# Substitutions in an antibody Fv against a BMC domain-containing protein

The target is a BMC domain-containing protein from Bacillota: MLNCELIHNPSPGSLQILKRKIHDRELAAYLETHRVEAVGLIQGQLAKILVAADIAEKVANVMVTEIAGSCPQHITMIAVFGSTSAVKVAIEAVQKRG

The starting Fv, with heavy (HC) and light (LC) chains each numbered sequentially: VH: EVQLVESGGGLVQPGRSLKLSCLASGSTFGIFVMKWIRQAPGKGLEWVASIDSKGDNTYYADTVKGRFTISRDNARNTLYLQMTSLRSEDTALYYCAAEKISSRLVYNLFWGPGTVVTVSS VL: EIVLTQSPTTMAASPGEKVTLNCLASSSVSVITWYQQKSGASPKLWIYGTSKLASGVPNRFSGSGSGTSYSLAISSMEAEDVATYYCLHMSSSGSWTFGAGTKLELK

Computed backbone of the complex, before any changes:
């Protein structure tokens, strides 16, 4: 089961929390050069999360990265960044899981 | 891929108004951040305005703020630039651009061929 | 508001010469992007993230810099490199600023 959440027009504070948990340097460059319209958060077991990341990148014009967490039990989270419409398309495709 | 075609350019007198349109071909128009970028004859590139994918947020260069309005109609796959109080320094080739953030972090713009605006007495 | 100053305004280089184009920001920035524009064509993304080459850009190109001082370099000039090169600052607030460009010509 994947837990999906959407943040529309994320606040500066929420972006700072997310930025500290992102180790991907390319996504950091994206955050420095773009205003973030939306963030999709998708959490679940590692195998399902890897599938979700692949689906999201294939179906929408989005940036996908892992969010570092404190849980070592193979529960992980990815963040999906892009336009509100692109992030919604990505989340819907992940939820439908074809 | 998105293909962009601008229209609505022409010769106008200072102080007058002109509305540019940019028609997009492709099923994904509504997910792109759209931009107007201009280039005066023999001069460099100048960003004019941007609009987010839903049209909720707009951004303008200081040189056009208060005079130009960017808007979009996602149902018609069309981007607009309403220009008012035109000045001679607004004379330029106006490009419509769609921002693609493709996989592997390659930032690119899809550009139209541009439409010419000439502001002259 | 960030102002980008590109130098030189125009440069000529012979085939095989090393070329360096400069971009100076009015205050410190974290990332500079470069565009190439050939006469009569739309601009093309050339270097992003300060130092990363866009798809299809030859390896003779490089980007570097930090703070206020950035550069685009060509290790060995070729005829196809004749173009105008623009540096660009993209702000996370949504605004863009281009430099005035450096026109690179074949000597």
């Amino acid at each position: 089961m994947l837990n999906c959440e959407l943040i529309h027009n994320p606040s500066p504070g929420s972006l700072q929390i997310l930025k500290r948990k992102i180790h991907d340097r390319e996504l950091a460059a994206y955050l420095e050069t773009h205003r973030v319209e939306a963030v999709g958060l998708i959490q679940g077991q590692l195998a399902k999360i890897l599938v979700a990341a692949d689906i999201a990148e294939k179906v929408a014009n989005v940036m996908v990265t892992e969010i570092a967490g404190s849980c070592p039990q193979h529960i992980t989270m990815i963040a999906v960044f892009g336009s509100t419409s692109a992030v919604k398309v990505a989340i819907e495709a992940v939820q439908k899981r074809g | 891929e998105v293909q962009l075609v601008e229209s609505g350019g022409g010769l106008v007198q200072p102080g007058r108004s002109l509305k540019l349109s940019c028609l997009a071909s492709g099923s994904t128009f509504g997910i792109f951040v759209m931009k107007w970028i201009r280039q005066a004859p023999g001069k460099g590139l100048e960003w004019v305005a941007s609009i987010d994918s839903k049209g909720d947020n707009t951004y303008y260069a200081d040189t056009v703020k208060g005079r130009f309005t960017i808007s979009r109609d996602n149902a018609r796959n069309t981007l607009y630039l309403q220009m008012t109080s035109l000045r001679s320094e607004d004379t330029a080739l106006y490009y419509c651009a769609a921002e693609k953030i493709s996989s592997r972090l390659v930032y690119n713009l899809f550009w139209g061929p541009g439409t010419v605006v000439t502001v002259s007495s | 508001e960030i102002v980008l100053t590109q130098s030189p305004t125009t440069m000529a280089a012979s085939p095989g010469e090393k070329v360096t184009l400069n971009c100076l920001a009015s205050s410190s920035v974290s990332v500079i992007t470069w565009y190439q524009q050939k006469s009569g064509a739309s601009p093309k993304l050339w270097i992003y993230g300060t130092s990363k080459l866009a798809s299809g850009v030859p390896n003779r190109f490089s980007g570097s810099g930090s703070g206020t001082s950035y550069s685009l370099a060509i290790s060995s000039m070729e005829a196809e490199d004749v173009a105008t090169y623009y540096c660009l600052h993209m702000s996370s607030s949504g605004s863009w600023t281009f430099g005035a460009g450096t026109k690179l010509e074949l000597k």

All structures and binding outcomes here come from computational prediction, and none has been measured.

1. Q: In CDR-H2, HC Y59 lies against target R35 and hydrogen bonds to it. What does HC Y59T do? A: The predicted effect is positive, and this mutant becomes the best design so far. The threonine makes no lasting contact with the target. Elsewhere, HC D56 gains a hydrogen bond to target H8, while HC Y107 stops packing against target Y30. Removing the bulky ring may let the binder settle differently, though the contacts offer no clear explanation.

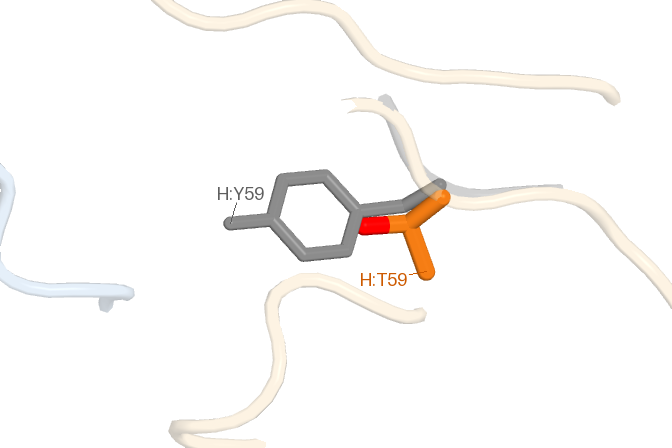
HC Y59T with the old binder laid onto the new pose, the old side chain gray and the new one orange; target residues, blue in other close-ups, are too distant to appear. Here and below, any dashes link polar atoms that lie close in one sampled model; the discussion ignores those that don't recur across predictions.

2. Q: HC S103 in CDR-H3 grazes target N61, V62 and M63, and LC S92 in CDR-L3 rests against target E32. What follows from HC S103T with LC S92F? A: A strongly negative effect is predicted, so both serines stay. The mutant has no reliable bound pose. A phenyl ring may be too large beside target E32, but the threonine could also be responsible.

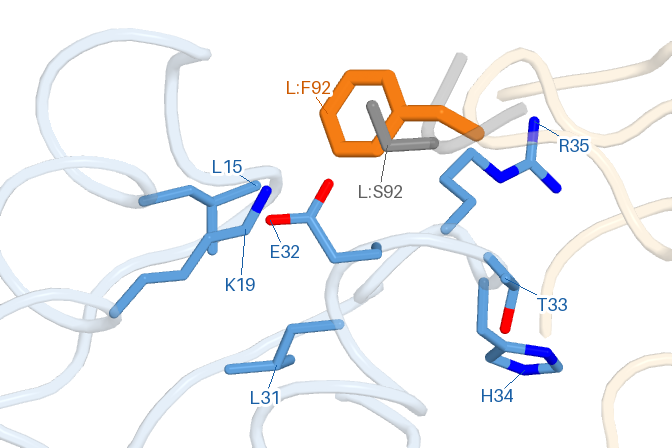
LC S92F with target L15, K19 and L31 through R35.

3. Q: LC G94, in CDR-L3, only brushes target R35. How does LC G94P fare? A: Its predicted effect is strongly negative, and glycine is kept. The binder can no longer be placed with confidence. Glycine allows backbone angles that proline forbids, so the likely cause is a change in the shape of the loop.

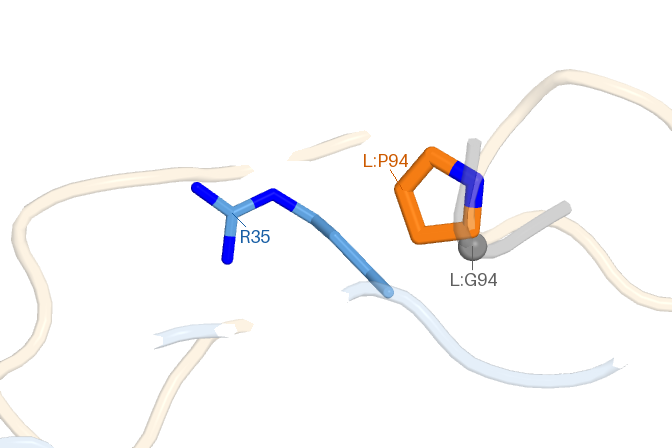
LC G94P overlaid on the earlier pose, beside target R35.

4. Q: In the same loop, LC M90 packs against target T33, and LC S92 against target E32. What happens with LC M90H and LC S92D? A: The pair has a large negative predicted effect and is dropped. No dependable pose emerges. Histidine may fit target T33 less well than flexible methionine, and aspartate may repel target E32, but this mutant cannot separate the two.

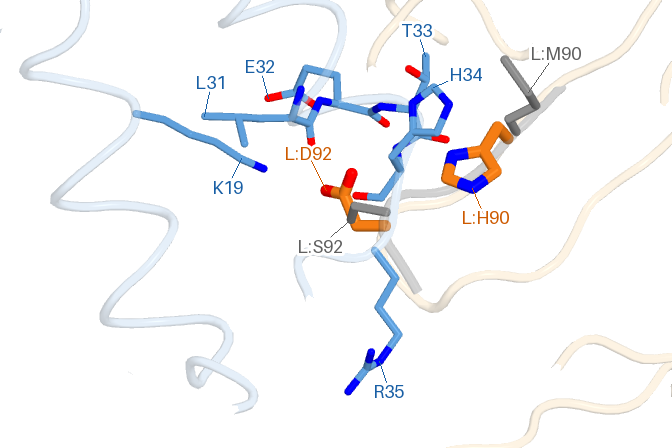
LC M90H and LC S92D on the earlier pose, with target K19 and L31 through R35.

5. Q: HC V33 in CDR-H1 lightly touches target E37, HC S102 in CDR-H3 skims target N61 and M63, and LC S92 meets target E32. What comes of combining HC V33D, HC S102H and LC S92G? A: The prediction is strongly negative, and none is retained. With the pose uncertain, new contacts cannot be read. Repulsion between the aspartate and target E37, crowding by histidine and a looser CDR-L3 are all possible causes.

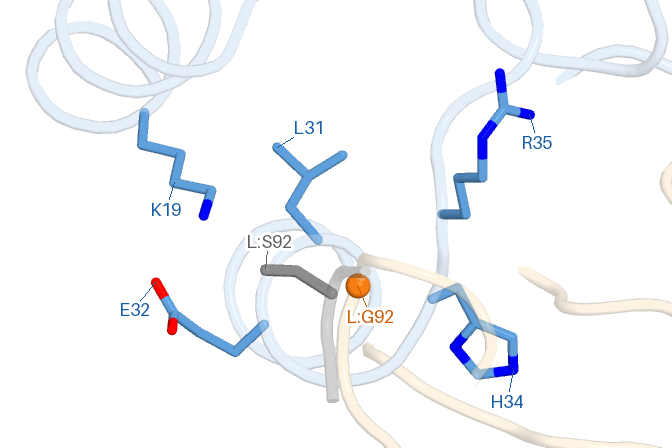
LC S92G on the earlier pose, with target K19, L31, E32, H34 and R35.

6. Q: HC N57 in CDR-H2 hydrogen bonds to target N9 and R35 and packs against the latter, while HC I101 in CDR-H3 nestles against target Y30, H34 and M63. What do HC N57M and HC I101N do together? A: Their predicted effect is negative, so the best design so far stands. Methionine touches target N9 and R35 without the hydrogen bonds, and asparagine trades the isoleucine's packing for contact with target G82. Plausibly, one site prefers a polar group and the other a hydrophobic one, though either loss could account for the result.

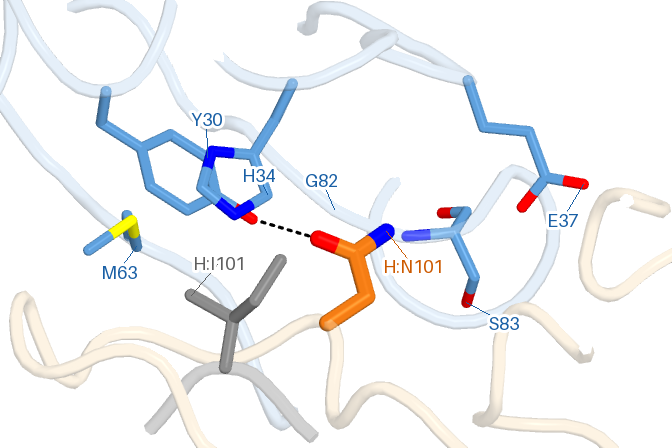
HC I101N with target Y30, H34, E37, M63, G82 and S83.

7. Q: HC D52 in CDR-H2 forms a salt bridge with target R35 while lying against the like-charged target E37. HC I101 still contacts target Y30, H34 and M63. What is the result of HC D52E with HC I101L? A: The predicted effect is negative by a wide margin, and both are discarded. No convincing complex is modelled. Each substitution preserves chemical class, which suggests that length or branching matters at one or both positions.

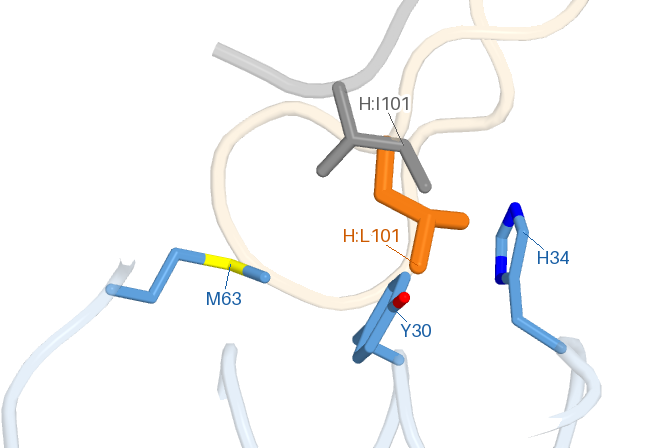
HC I101L overlaid on the earlier pose, with target Y30, H34 and M63.

8. Q: LC K52, in CDR-L2, makes a salt bridge with target E26. What does LC K52N bring? A: It brings a large negative predicted effect, so lysine remains. The binding pose becomes uncertain. Asparagine is short and uncharged, and because it is the only change, loss of the salt bridge is the likely cause.

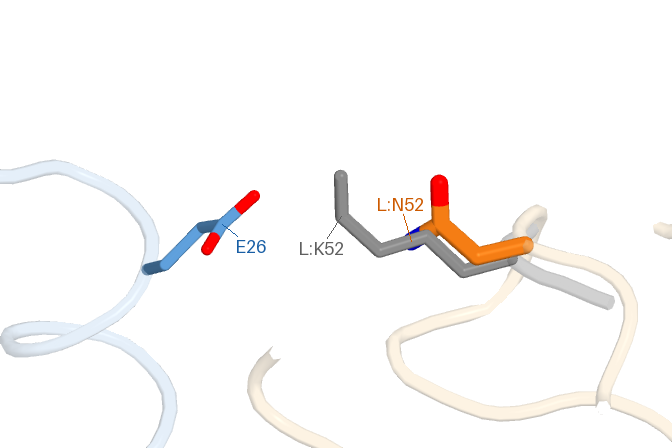
LC K52N on the earlier pose, near target E26.

9. Q: LC S30 in CDR-L1 grazes target E32, and LC S91 in CDR-L3 skims target E32 through R35. What about LC S30T with LC S91T? A: The predicted effect is roughly neutral, and the mutant is not adopted. Both threonines keep the same faint contacts, while HC D56 loses its hydrogen bond to target H8. There seems to be room for the added methyl groups, but little for them to grip.

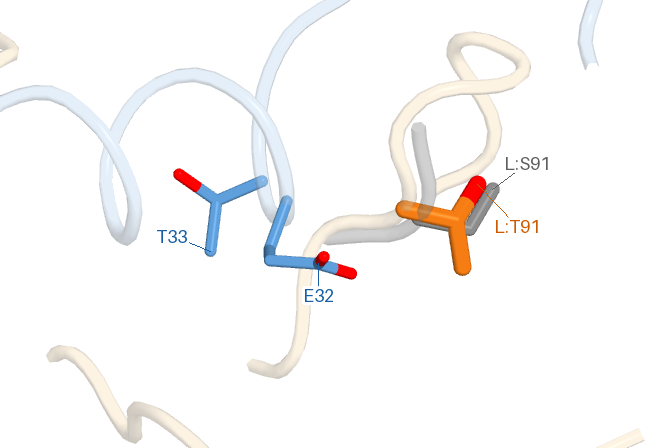
LC S91T with target E32 and T33.

10. Q: HC I31 in CDR-H1 has no stable contact with the target, LC S91 skims target E32 through R35, and LC S93 brushes target R35. How do HC I31E, LC S91T and LC S93T fare together? A: The effect is predicted to be positive, and all three join the best design so far. HC E31 hydrogen bonds to target N61, whereas the threonines touch as lightly as the serines did. The new bond is a plausible source of the gain, although HC I31E is never tested alone.

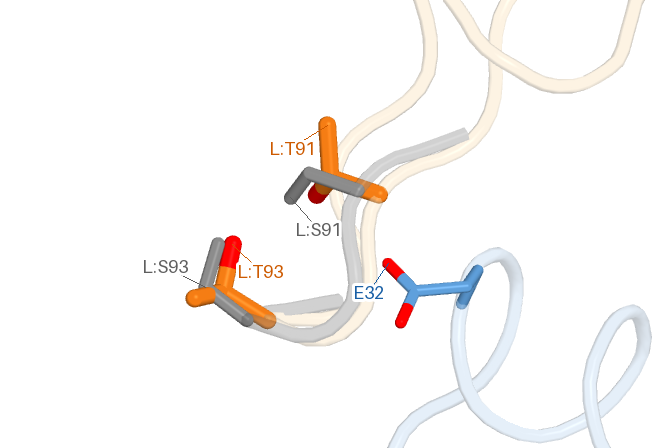
LC S91T and LC S93T with target E32.

11. Q: HC E31 now hydrogen bonds to target N61, and HC D56 in CDR-H2 just reaches target N9. What happens with HC E31K and HC D56G? A: A strongly negative predicted effect leaves both acidic residues in place. The mutant cannot be positioned reliably. Lysine cannot accept a hydrogen bond as glutamate does, and glycine may loosen CDR-H2, so either could be at fault.

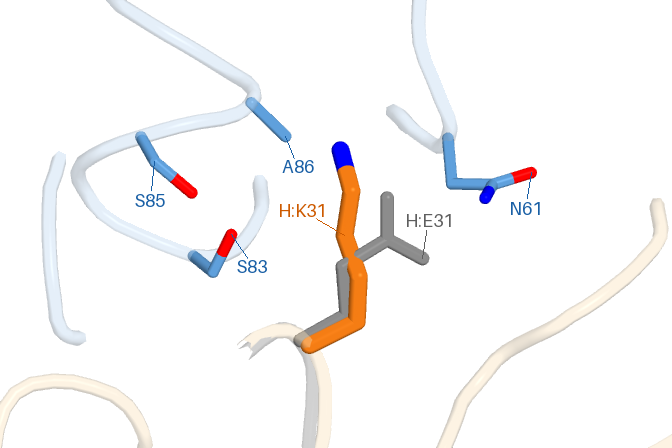
HC E31K on the earlier pose, with target N61, S83, S85 and A86.

12. Q: HC T59 has no lasting contact with the target. What does HC T59D do? A: The predicted effect is about neutral, so threonine stays. Aspartate finds no steady partner either. LC T93 gains a backbone hydrogen bond to target R35 as HC D52 loses its salt bridge to that residue, and the two changes may offset each other.

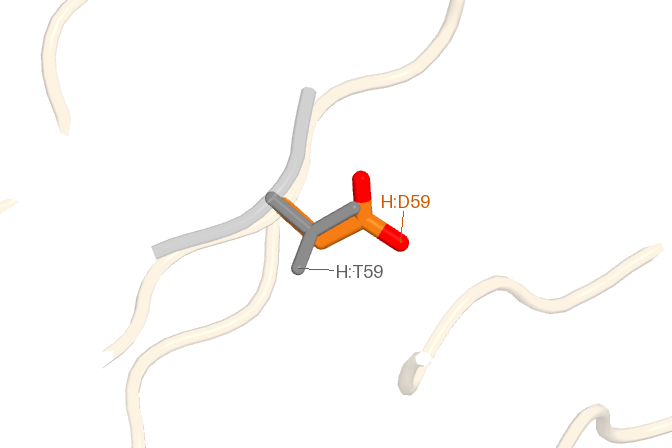
HC T59D, with no target residue near enough to be drawn.

13. Q: HC S53 in CDR-H2 hydrogen bonds to target E37 through both backbone and side chain. LC T91 skims target E32 through R35, and LC S92 shares a backbone-to-backbone hydrogen bond with target E32. What comes of HC S53K, LC T91E and LC S92R? A: Together they have a large negative predicted effect, and none is kept. There is no trustworthy pose to inspect. Although lysine and arginine complement the nearby target glutamates in charge, long side chains may disrupt the close approach that the hydrogen bonds need. No single substitution can be blamed.

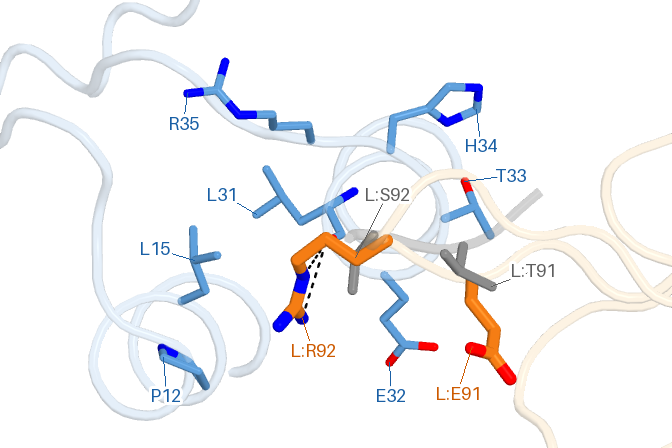
LC T91E and LC S92R with target P12, L15 and L31 through R35.

14. Q: HC K54 in CDR-H2 leans on target T84, close to the like-charged target K88, and HC T59 has no steady partner. How does HC K54E with HC T59D turn out? A: The predicted effect is positive, and both enter the best design so far. HC E54 hydrogen bonds to the backbone and side chain of target S85. HC D59 makes no stable contact, and the exchange around target R35 seen in mutant 12 recurs. Since HC T59D alone is neutral, the gain points to HC K54E, probably through its new bonds and relief of repulsion from target K88.

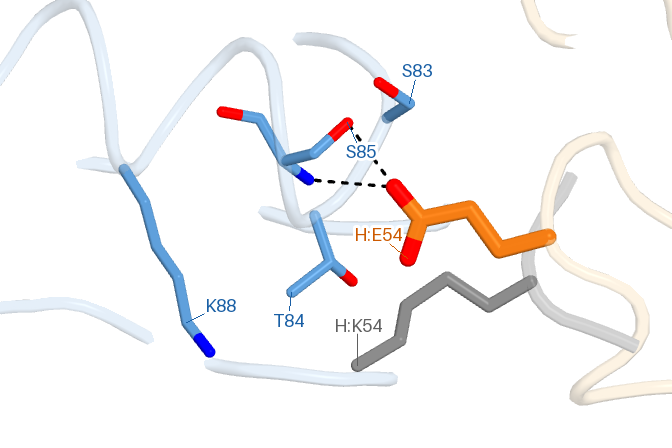
HC K54E with target S83, T84, S85 and K88.

15. Q: HC D52, now without its salt bridge, still lies against the like-charged target E37. What does HC D52K do? A: The effect predicted is strongly negative, and aspartate is retained. The complex loses its well-defined pose. Attraction to target E37 should favor lysine, so its length or the nearby positive target R35 may be the obstacle. A need for a short side chain would also fit mutant 7, which carries glutamate here.

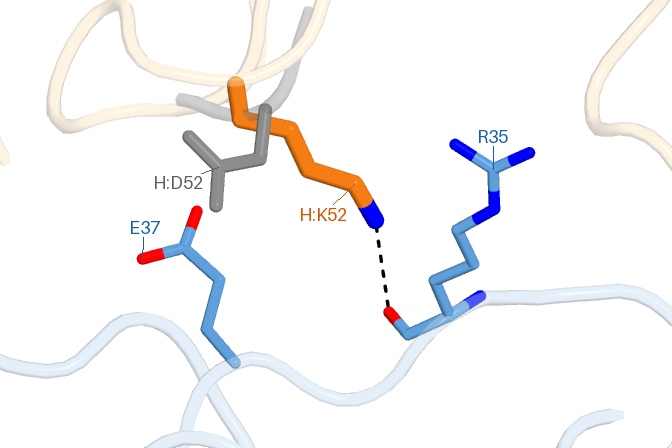
HC D52K with target R35 and E37.

16. Q: HC S53 hydrogen bonds to target E37, and HC V106 in CDR-H3 makes no lasting target contact. What follows from HC S53T with HC V106P? A: A positive effect is predicted, and both are carried forward. Threonine preserves the hydrogen bonds and adds packing against target E37. Proline has no steady contact itself, but its neighbors change theirs: HC I101 now packs against target E37 and HC S102 against target N61 and V62, while HC L105 leaves target E26, L27 and Y30. The added methyl group, a reshaped CDR-H3 or both may explain the gain.

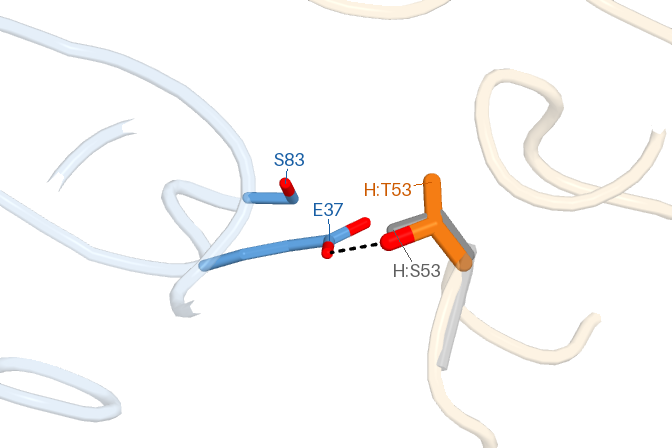
HC S53T with target E37 and S83.

Mutant 16 is the best design overall, with a confidently modelled interface and a large positive predicted effect relative to the start. It carries HC I31E, S53T, K54E, Y59D and V106P, along with LC S91T and S93T.

Its sequence is: VH: EVQLVESGGGLVQPGRSLKLSCLASGSTFGEFVMKWIRQAPGKGLEWVASIDTEGDNTDYADTVKGRFTISRDNARNTLYLQMTSLRSEDTALYYCAAEKISSRLPYNLFWGPGTVVTVSS VL: EIVLTQSPTTMAASPGEKVTLNCLASSSVSVITWYQQKSGASPKLWIYGTSKLASGVPNRFSGSGSGTSYSLAISSMEAEDVATYYCLHMTSTGSWTFGAGTKLELK

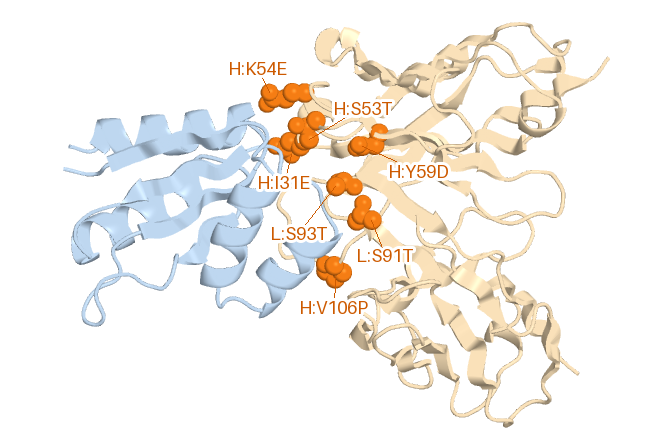
The whole final complex, with the target pale blue, the binder pale orange and the side chains that differ from the start as orange spheres.

Against this target, the predictions favor a polar CDR-H2. A short aspartate at HC 52 and a small hydroxyl residue at HC 53 sit against target E37, glutamate at HC 54 bonds to target S85, and asparagine at HC 57 bonds to target N9. At HC 59, threonine or aspartate is preferred to tyrosine, and in the final model the aspartate forms a salt bridge with target R35. Glutamate at HC 31 belongs to a favorable combination, though its bond to target N61 is not among the main final contacts.

In CDR-H3, the modelled interface relies on hydrophobic HC I101 against target E37 and S83, small HC S102 against target N61 through M63, and aromatic HC Y107 at target Y30 and H34. HC E99 hydrogen bonds to target H34, and HC R104 pairs with target D24, though these two and HC Y107 are never varied. On the light chain, the predictions favor lysine at LC 52 opposite target E26 and retain nonpolar LC V31 and M90 against target T33. Small residues at LC 92 and 93 bond through their backbones to target E32 and R35.

The clearest things to avoid, as predicted from single substitutions, are LC G94P, LC K52N and HC D52K. Every mutant that replaces LC S92 or HC I101 also has a negative predicted effect, although always alongside other changes. Charge matching appears to help only where the side chain also fits.